# Side-chain choices in a minibinder for a Clostridium amidase

Our target is a permuted papain-like amidase of the YaeF/YiiX, C92 family, from Clostridium.

Target sequence: MKKNIYIMISQTNTGCSRILQFFTRAPYNHASIALDENLNSLYSFARQNLYVPLIAGFVKEDINSGIYKIHGNTLCEIYRLKITKEQYELLEKSIEEFKENEDKYKYNFAGLIAILFNIPYHRPKHYVCSQFVAYVLEKSNVMEFDKHFTLMRPYDFKSIADLDLIYSGRLCDYGV

Starting minibinder: QLPYYQQAFRVAGEVFAETAGQSPAATHARLKERFKELFRAHGVSAKDAEGIRAWVRQFFRDMDAQ

Here is the predicted structure of the unmutated complex.
């Protein structure tokens, strides 16, 4: 009665991710959550416009197109976590709320300033990628973090107990 | 006085230009120094968590008004 979910951390070259990289001082600058091993249901907060880097919010990511296709050398680590069926359903429902209300969610640019000074700050419907991943994991009762979810960085996910590293390398080589 | 988000983006842009080609750690440290200066100009100590939260709330209010 266990189901698997996946956390991907990566080194992407988007405007949002580069800004996050500098504010968090971390080599991994992006985090995404997936509901399946093949990353067909992969979600985050990231750049939404190819021409205007500050237009950002909730996205369903496609590893075979968009920025990942353009930047075929994206390095990533993919972690698997076993959760209960009930937790999986809560996580699906939480992500569906974001999908249904996409226009209401914005990238949390000012929250990066709070992160820089290690100050928890939550503005409703505003997230950076790692805050989103942490938020939905907490809301689904999958995870409790040792710091406020608004302070989570992509790199922090690799130190979580019970994660199983299933891949490290170029994203383009995953599942080939 | 410029909107808070314009001040923040100016500071960040200047730091990114100054530290181009340096390590992320160098850019991070410079960002922290420059944002401390910016907070101080608004009468906010970098040790004042509630003061910084209020500053960030004003950032968003300014941004929402545009």
């Amino acid at each position: 009665m266990k189901k698997n979910i996946y956390i991907m951390i990566s080194q992407t070259n988007t405007g949002c991710s580069r800004i996050l990289q500098f504010f968090t001082r971390a080599p991994y600058n992006h985090a995404s959550i997936a509901l399946d091993e093949n990353l067909n249901s992969l979600y985050s907060f990231a750049r939404q416009n190819l021409y205007v880097p500050l237009i950002a919010g909730f996205v369903k990511e496609d590893i075979n197109s968009g920025i990942y296709k353009i930047h075929g050398n994206t390095l990533c680590e993919i972690y698997r976590l076993k959760i209960t069926k009930e937790q999986y359903e809560l996580l699906e429902k939480s992500i569906e709320e974001f999908k249904e209300n996409e226009d209401k969610y914005k990238y949390n640019f000012a929250g990066l300033i709070a992160i820089l000074f290690n100050i928890p700050y939550h503005r409703p419907k505003h997230y950076v990628c790692s805050q989103f991943v942490a938020y939905v994991l907490e809301k689904s009762n999958v995870m409790e973090f040792d710091k406020h979810f608004t302070l989570m960085r992509p790199y922090d996910f690799k130190s979580i107990a019970d994660l199983d590293l299933i891949y490290s390398g170029r994203l383009c080589d995953y599942g080939v | 006085q410029l909107p808070y988000y314009q001040q923040a983006f100016r500071v960040a842009g200047e730091v990114f230009a100054e530290t181009a080609g340096q390590s992320p750690a160098a850019t991070h440290a410079r960002l922290k120094e420059r944002f401390k200066e910016l907070f101080r100009a608004h009468g906010v100590s970098a040790k004042d968590a509630e003061g910084i939260r209020a500053w960030v709330r004003q950032f968003f209010r300014d941004m929402d008004a545009q």

Every structure here is computed, and every verdict on binding is a prediction from a modelled interface, not a measurement.

## 1. Ala8Val

We begin in the binder's first helix with Ala8Val, which the model makes far less likely to bind than the start. Ala8 only grazes the target's Ile113, and with valine there is no dependable picture of the complex. Perhaps the branched side chain lacks room, or suits the helix less well. The start remains our working design.

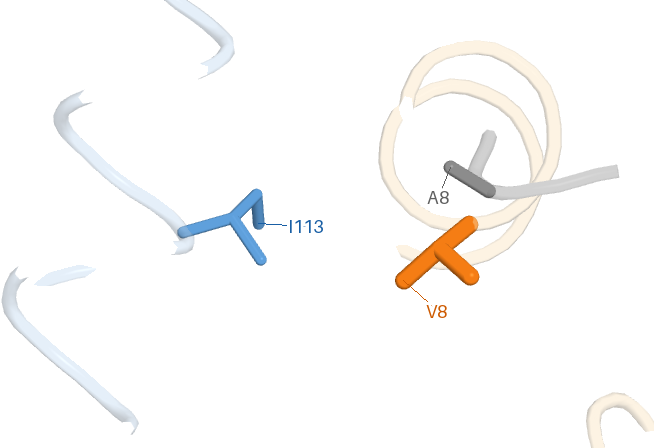
Ala8Val beside target Ile113, with the old side chain in gray, the new one in orange and the target in blue. Each close-up shows one of several predicted models, with close polar atoms joined by dashes; the text counts only contacts that most of the models share.

## 2. Phe59Lys

Phe59Lys, in helix 3, also sharply lowers the predicted chance of binding. The phenylalanine rests against target Ala110 and Ile113, while the mutant cannot be placed reliably. A charged side chain is probably a poor substitute for a ring on this nonpolar surface, and Phe59 stays.

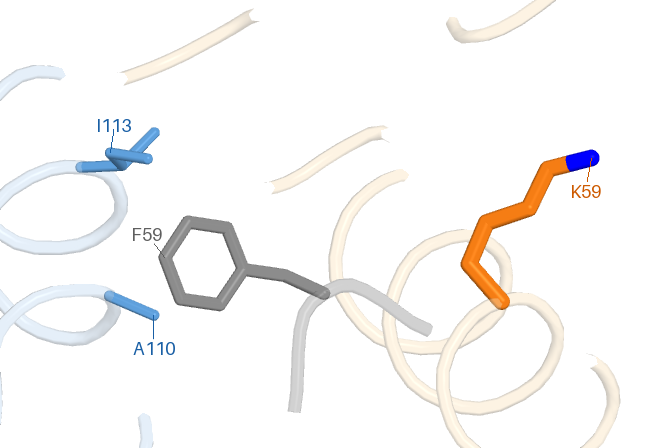
Phe59Lys laid onto the working design's pose, with target Ala110 and Ile113.

## 3. Arg53Leu

With Arg53Leu, in the same helix, the design is much less likely to bind, by the model. Arg53 lies along target Ile119 and Tyr121 and hydrogen-bonds to the backbone of Pro120 between them. Leucine's side chain cannot make that bond, which may be why no convincing complex emerges.

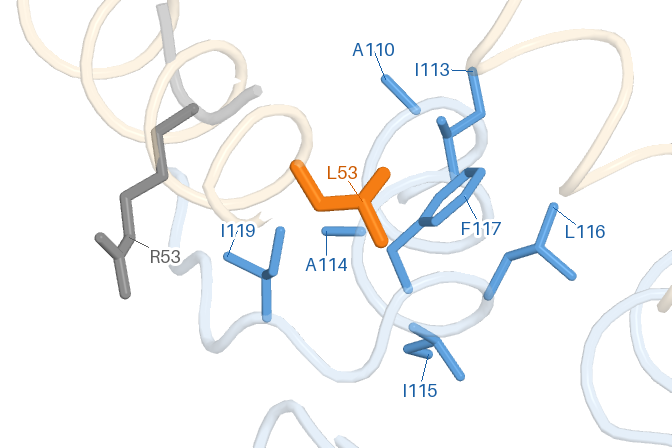
Arg53Leu overlaid on the working design's pose, near target residues including Phe117 and Ile119.

## 4. Arg57Tyr

One turn along, Arg57Tyr makes predicted binding far less likely too. The arginine touches target Tyr121, and the mutant's position on the target is uncertain. That contact alone hardly explains so large a drop.

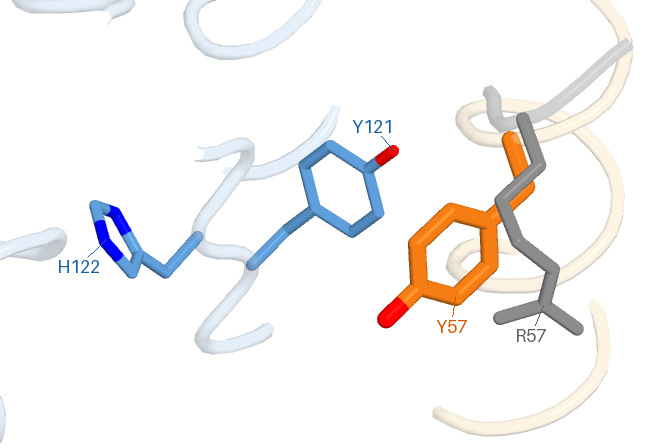
Arg57Tyr laid onto the working design's pose, beside target Tyr121 and His122.

## 5. Val56Leu

Now take Val56Leu, still in helix 3: by the model, this mutant is far more likely to bind. Valine reaches target Ala110 and Tyr121. Leucine keeps both and extends to target Ile113 and Ala114, although the binder's Trp55 loses touch with Ile113. The longer side chain seems to fill a hydrophobic space that valine leaves partly empty. This becomes the working design.

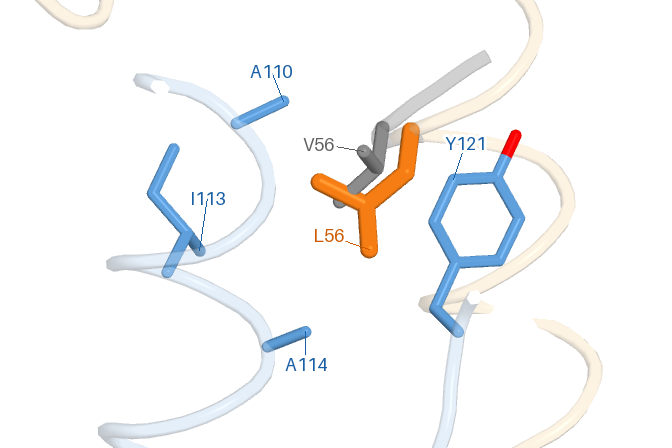
Val56Leu among target Ala110, Ile113, Ala114 and Tyr121.

## 6. Ile52Val

Ile52Val is predicted to be about as likely to bind as the new working design. From helix 3, isoleucine meets target Phe117 and Ile119, whereas the shorter valine meets only Ile119. Other binder residues surround Phe117 and may make that contact dispensable. We keep isoleucine.

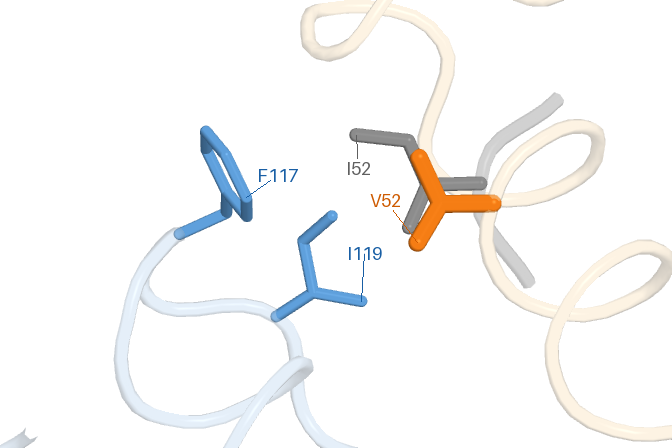
Ile52Val next to target Phe117 and Ile119.

## 7. Phe16Leu

Back in helix 1, Phe16Leu leaves the modelled likelihood of binding essentially unchanged. The ring covers target Ile19 and Phe22, and leucine retains just Phe22. A smaller hydrophobic residue appears sufficient, but the mutation is not carried forward.

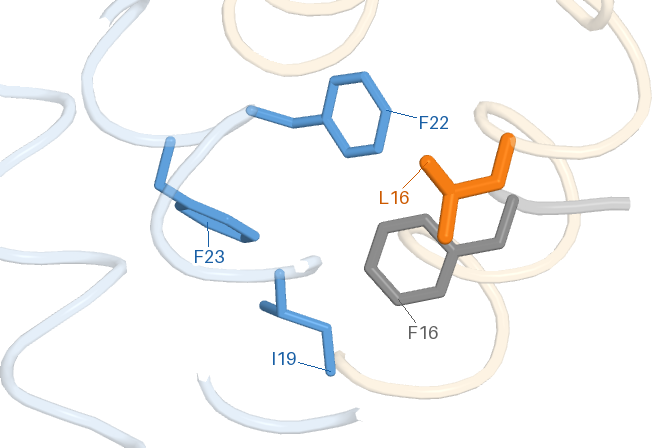
Phe16Leu with target Ile19, Phe22 and Phe23.

## 8. Lys32Leu

In helix 2, the model finds Lys32Leu neither more nor less likely to bind. Both side chains lean on target Leu116 and Phe117, so lysine's carbon chain may already supply what leucine offers. Elsewhere, binder Phe59 picks up target Phe109, while binder Ala46 parts from Phe117. Lysine stays.

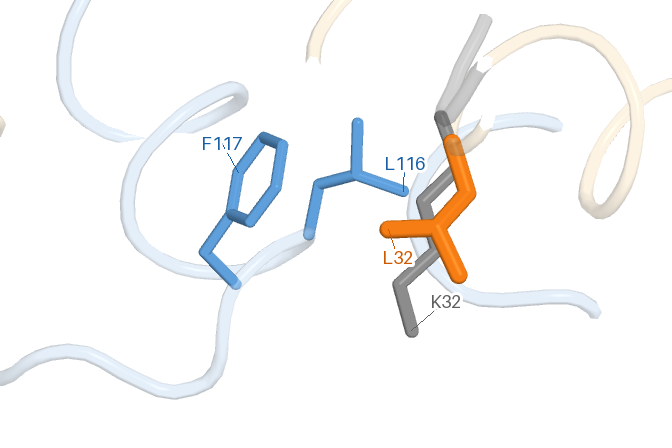
Lys32Leu against target Leu116 and Phe117.

## 9. Pro24Val

Pro24Val, early in helix 2, makes little difference to the predicted chance of binding. Proline touches target Phe22, whereas valine touches target Gln21 and Arg25. The binder's His28 and Phe59 also gain target Leu116 and Phe109, respectively. Notice that added contacts need not bring an advantage. The working design keeps its proline.

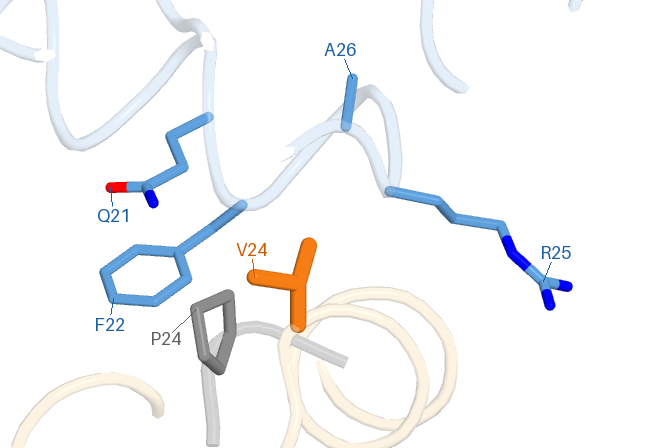
Pro24Val near target Gln21, Phe22, Arg25 and Ala26.

## 10. Phe39Gln

Toward the other end of that helix, Phe39Gln is far less likely to bind, by the model. Phe39 sits against the target's Phe117, and with glutamine no reliable arrangement is found. A polar amide presumably makes a poor partner for that hydrophobic ring.

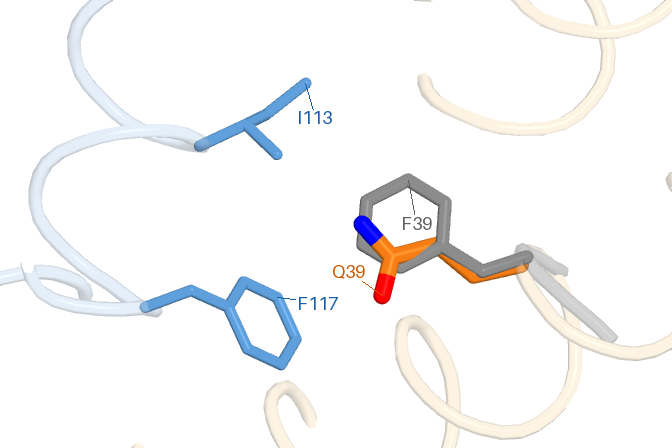
Phe39Gln superposed on the working design's pose, with target Ile113 and Phe117.

## 11. Phe39Met

Phe39Met leaves predicted binding about as likely as in the working design. Methionine preserves the contact with target Phe117, amid shifts elsewhere: binder Leu56 and Phe59 lose target Ala110, for instance, while binder Phe60 gains target Ile113. Set beside glutamine, this suggests that position 39 needs hydrophobic bulk but can do without a ring. Phe39 is retained.

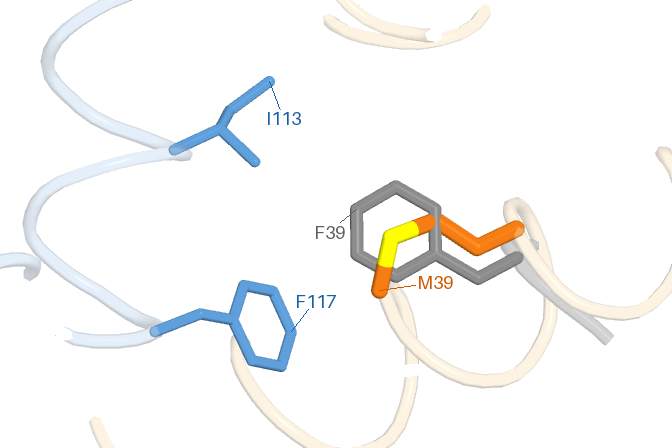
Phe39Met beside target Ile113 and Phe117.

## 12. Arg53Ile

Returning to helix 3, the model rates Arg53Ile much less likely to bind. As with leucine, no trustworthy complex results. Both substitutes are hydrophobic enough to suit target Ile119 and Tyr121, so the missing ingredient is plausibly arginine's reach, its charge or its hydrogen bond to the target's Pro120 backbone.

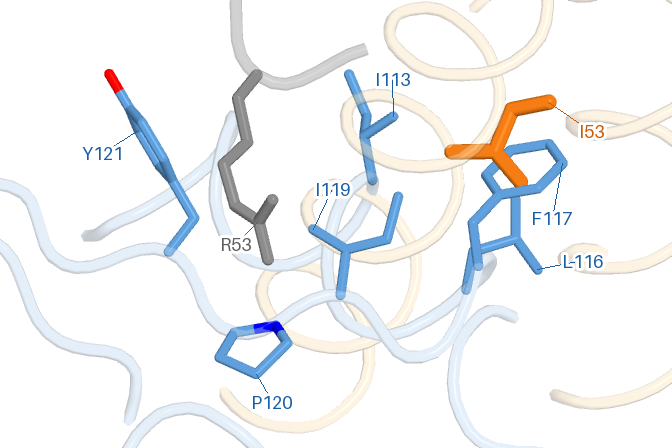
Arg53Ile laid onto the working design's pose, near target residues including Ile119, Pro120 and Tyr121.

## 13. Phe35Tyr

The computed likelihood of binding holds steady with Phe35Tyr, in the middle of helix 2. Either ring nestles among target Phe23, Ile113, Leu116 and Phe117. Binder Phe59 gains target Phe109, and binder Ala46 loses Phe117. The hydroxyl seems tolerated but finds no hydrogen-bond partner on the target, and we stay with phenylalanine.

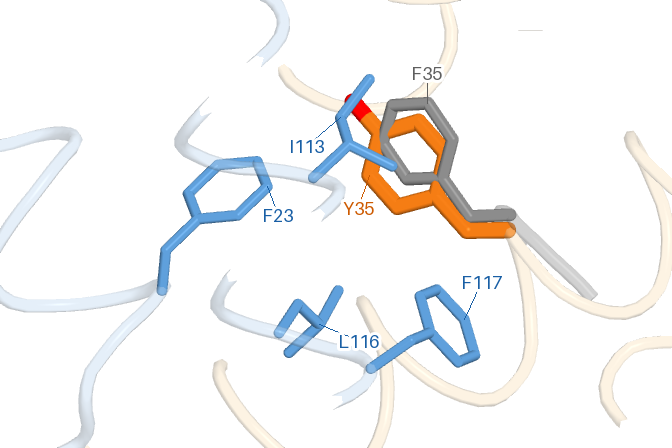
Phe35Tyr among target Phe23, Ile113, Leu116 and Phe117.

## 14. Phe60Tyr

The same substitution in helix 3, Phe60Tyr, gives a mutant that is more likely to bind, by the model. The ring keeps its contacts with target Ala110, Tyr121, Arg123 and His126. Tyrosine adds hydrogen bonds to target Asn108 and to the backbone of target Phe109 and Ala110. This hydroxyl has partners within reach, which probably accounts for the gain. Tyr60 joins Leu56 in the working design.

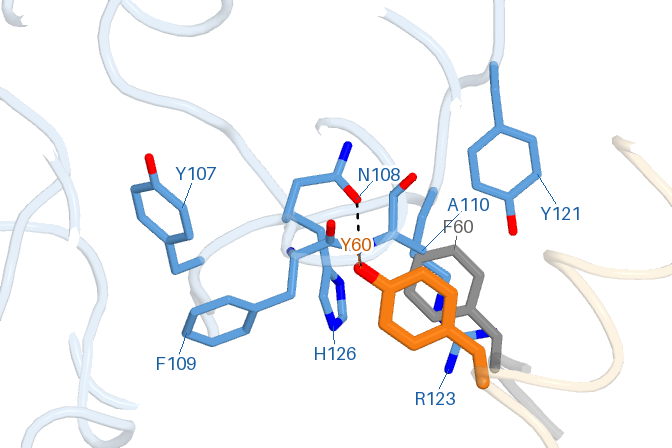
Phe60Tyr with target residues including Asn108, Phe109, Ala110, Tyr121, Arg123 and His126.

## 15. Leu56His

Against this working design, Leu56His is predicted to be far less likely to bind. Histidine touches the same target residues as leucine, Ala110, Ile113, Ala114 and Tyr121, and even hydrogen-bonds to the backbone of both alanines. Binder Trp55 regains Ile113 as well. The contacts therefore don't explain the loss, though burying a polar ring may cost more than those bonds repay. Leucine stays.

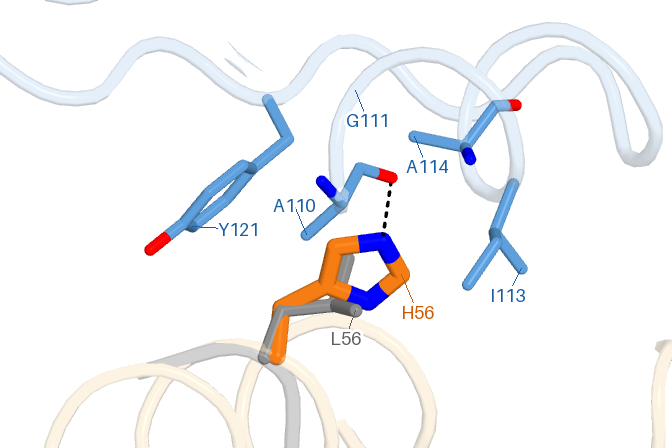
Leu56His among target Ala110, Gly111, Ile113, Ala114 and Tyr121.

## 16. Arg57Met

Next door, Arg57Met greatly reduces the modelled chance of binding. Arg57 now only brushes target Tyr121. Methionine settles against it more fully, but binder Phe39 loses target Ile113, and binder Ala46 loses target Phe117. Since tyrosine also fares badly here, arginine's charge or polarity may matter more than its direct contact.

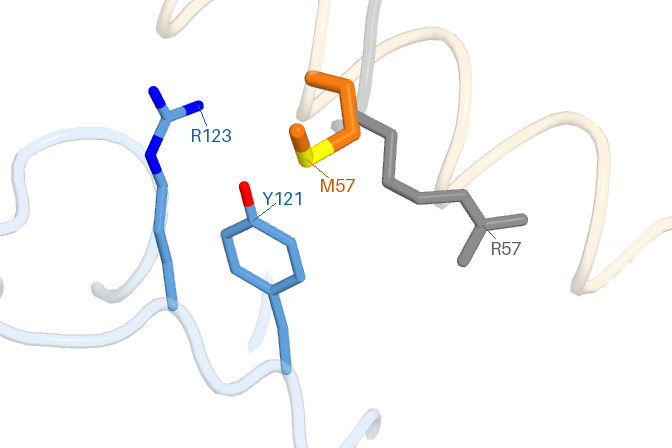
Arg57Met beside target Tyr121 and Arg123.

## 17. Ile52Val

Ile52Val, this time with Tyr60 present, again leaves the design about equally likely to bind, by the model. Valine once more gives up target Phe117 and holds on to Ile119, so the tolerance appears in both backgrounds. Ile52 remains.

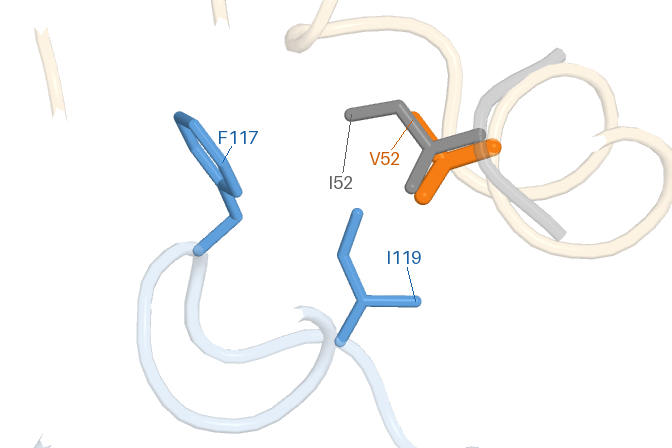
Ile52Val with target Phe117 and Ile119.

## What this target wants from a binder

The best design overall is Val56Leu/Phe60Tyr. The model finds it far more likely to bind than the start and is confident of its interface.

Its sequence: QLPYYQQAFRVAGEVFAETAGQSPAATHARLKERFKELFRAHGVSAKDAEGIRAWLRQFYRDMDAQ

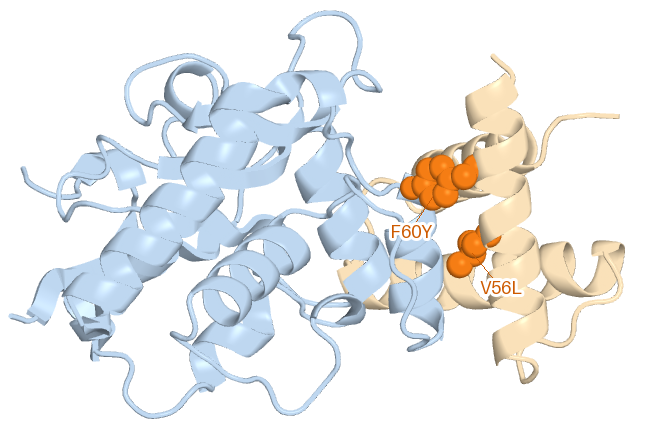
The whole final complex, with the target in pale blue, the binder in pale orange and the side chains changed by Val56Leu/Phe60Tyr as orange spheres.

The predictions favor a broad hydrophobic face, built mainly from helices 2 and 3. Binder Leu31 covers target Phe22 and Phe23, whose backbone hydrogen-bonds to binder His28. The binder's Phe35, Phe39, Ile52, Leu56 and Phe59 cover the target's nonpolar stretch from Ala110 to Ile119. On that face, position 56 does best with leucine, 39 accepts phenylalanine or methionine, and 35 takes phenylalanine or tyrosine. Binder positions 16, 24, 32 and 52 tolerate the aliphatic replacements tried, without benefit.

Around this core, the model favors well-placed polar groups on the binder: tyrosine at 60, bonding to target Asn108 and the adjoining backbone, and arginine at both 53 and 57. Binder Asp64 forms a salt bridge with target Arg123, though no mutant tests its importance.

The predictions argue against polar or charged substitutes at binder positions 39, 56 and 59, against trading Arg53 or Arg57 for hydrophobic or aromatic residues, and against enlarging Ala8 to valine. A new hydrogen bond appears to help when it comes without sacrificing the hydrophobic character of the core.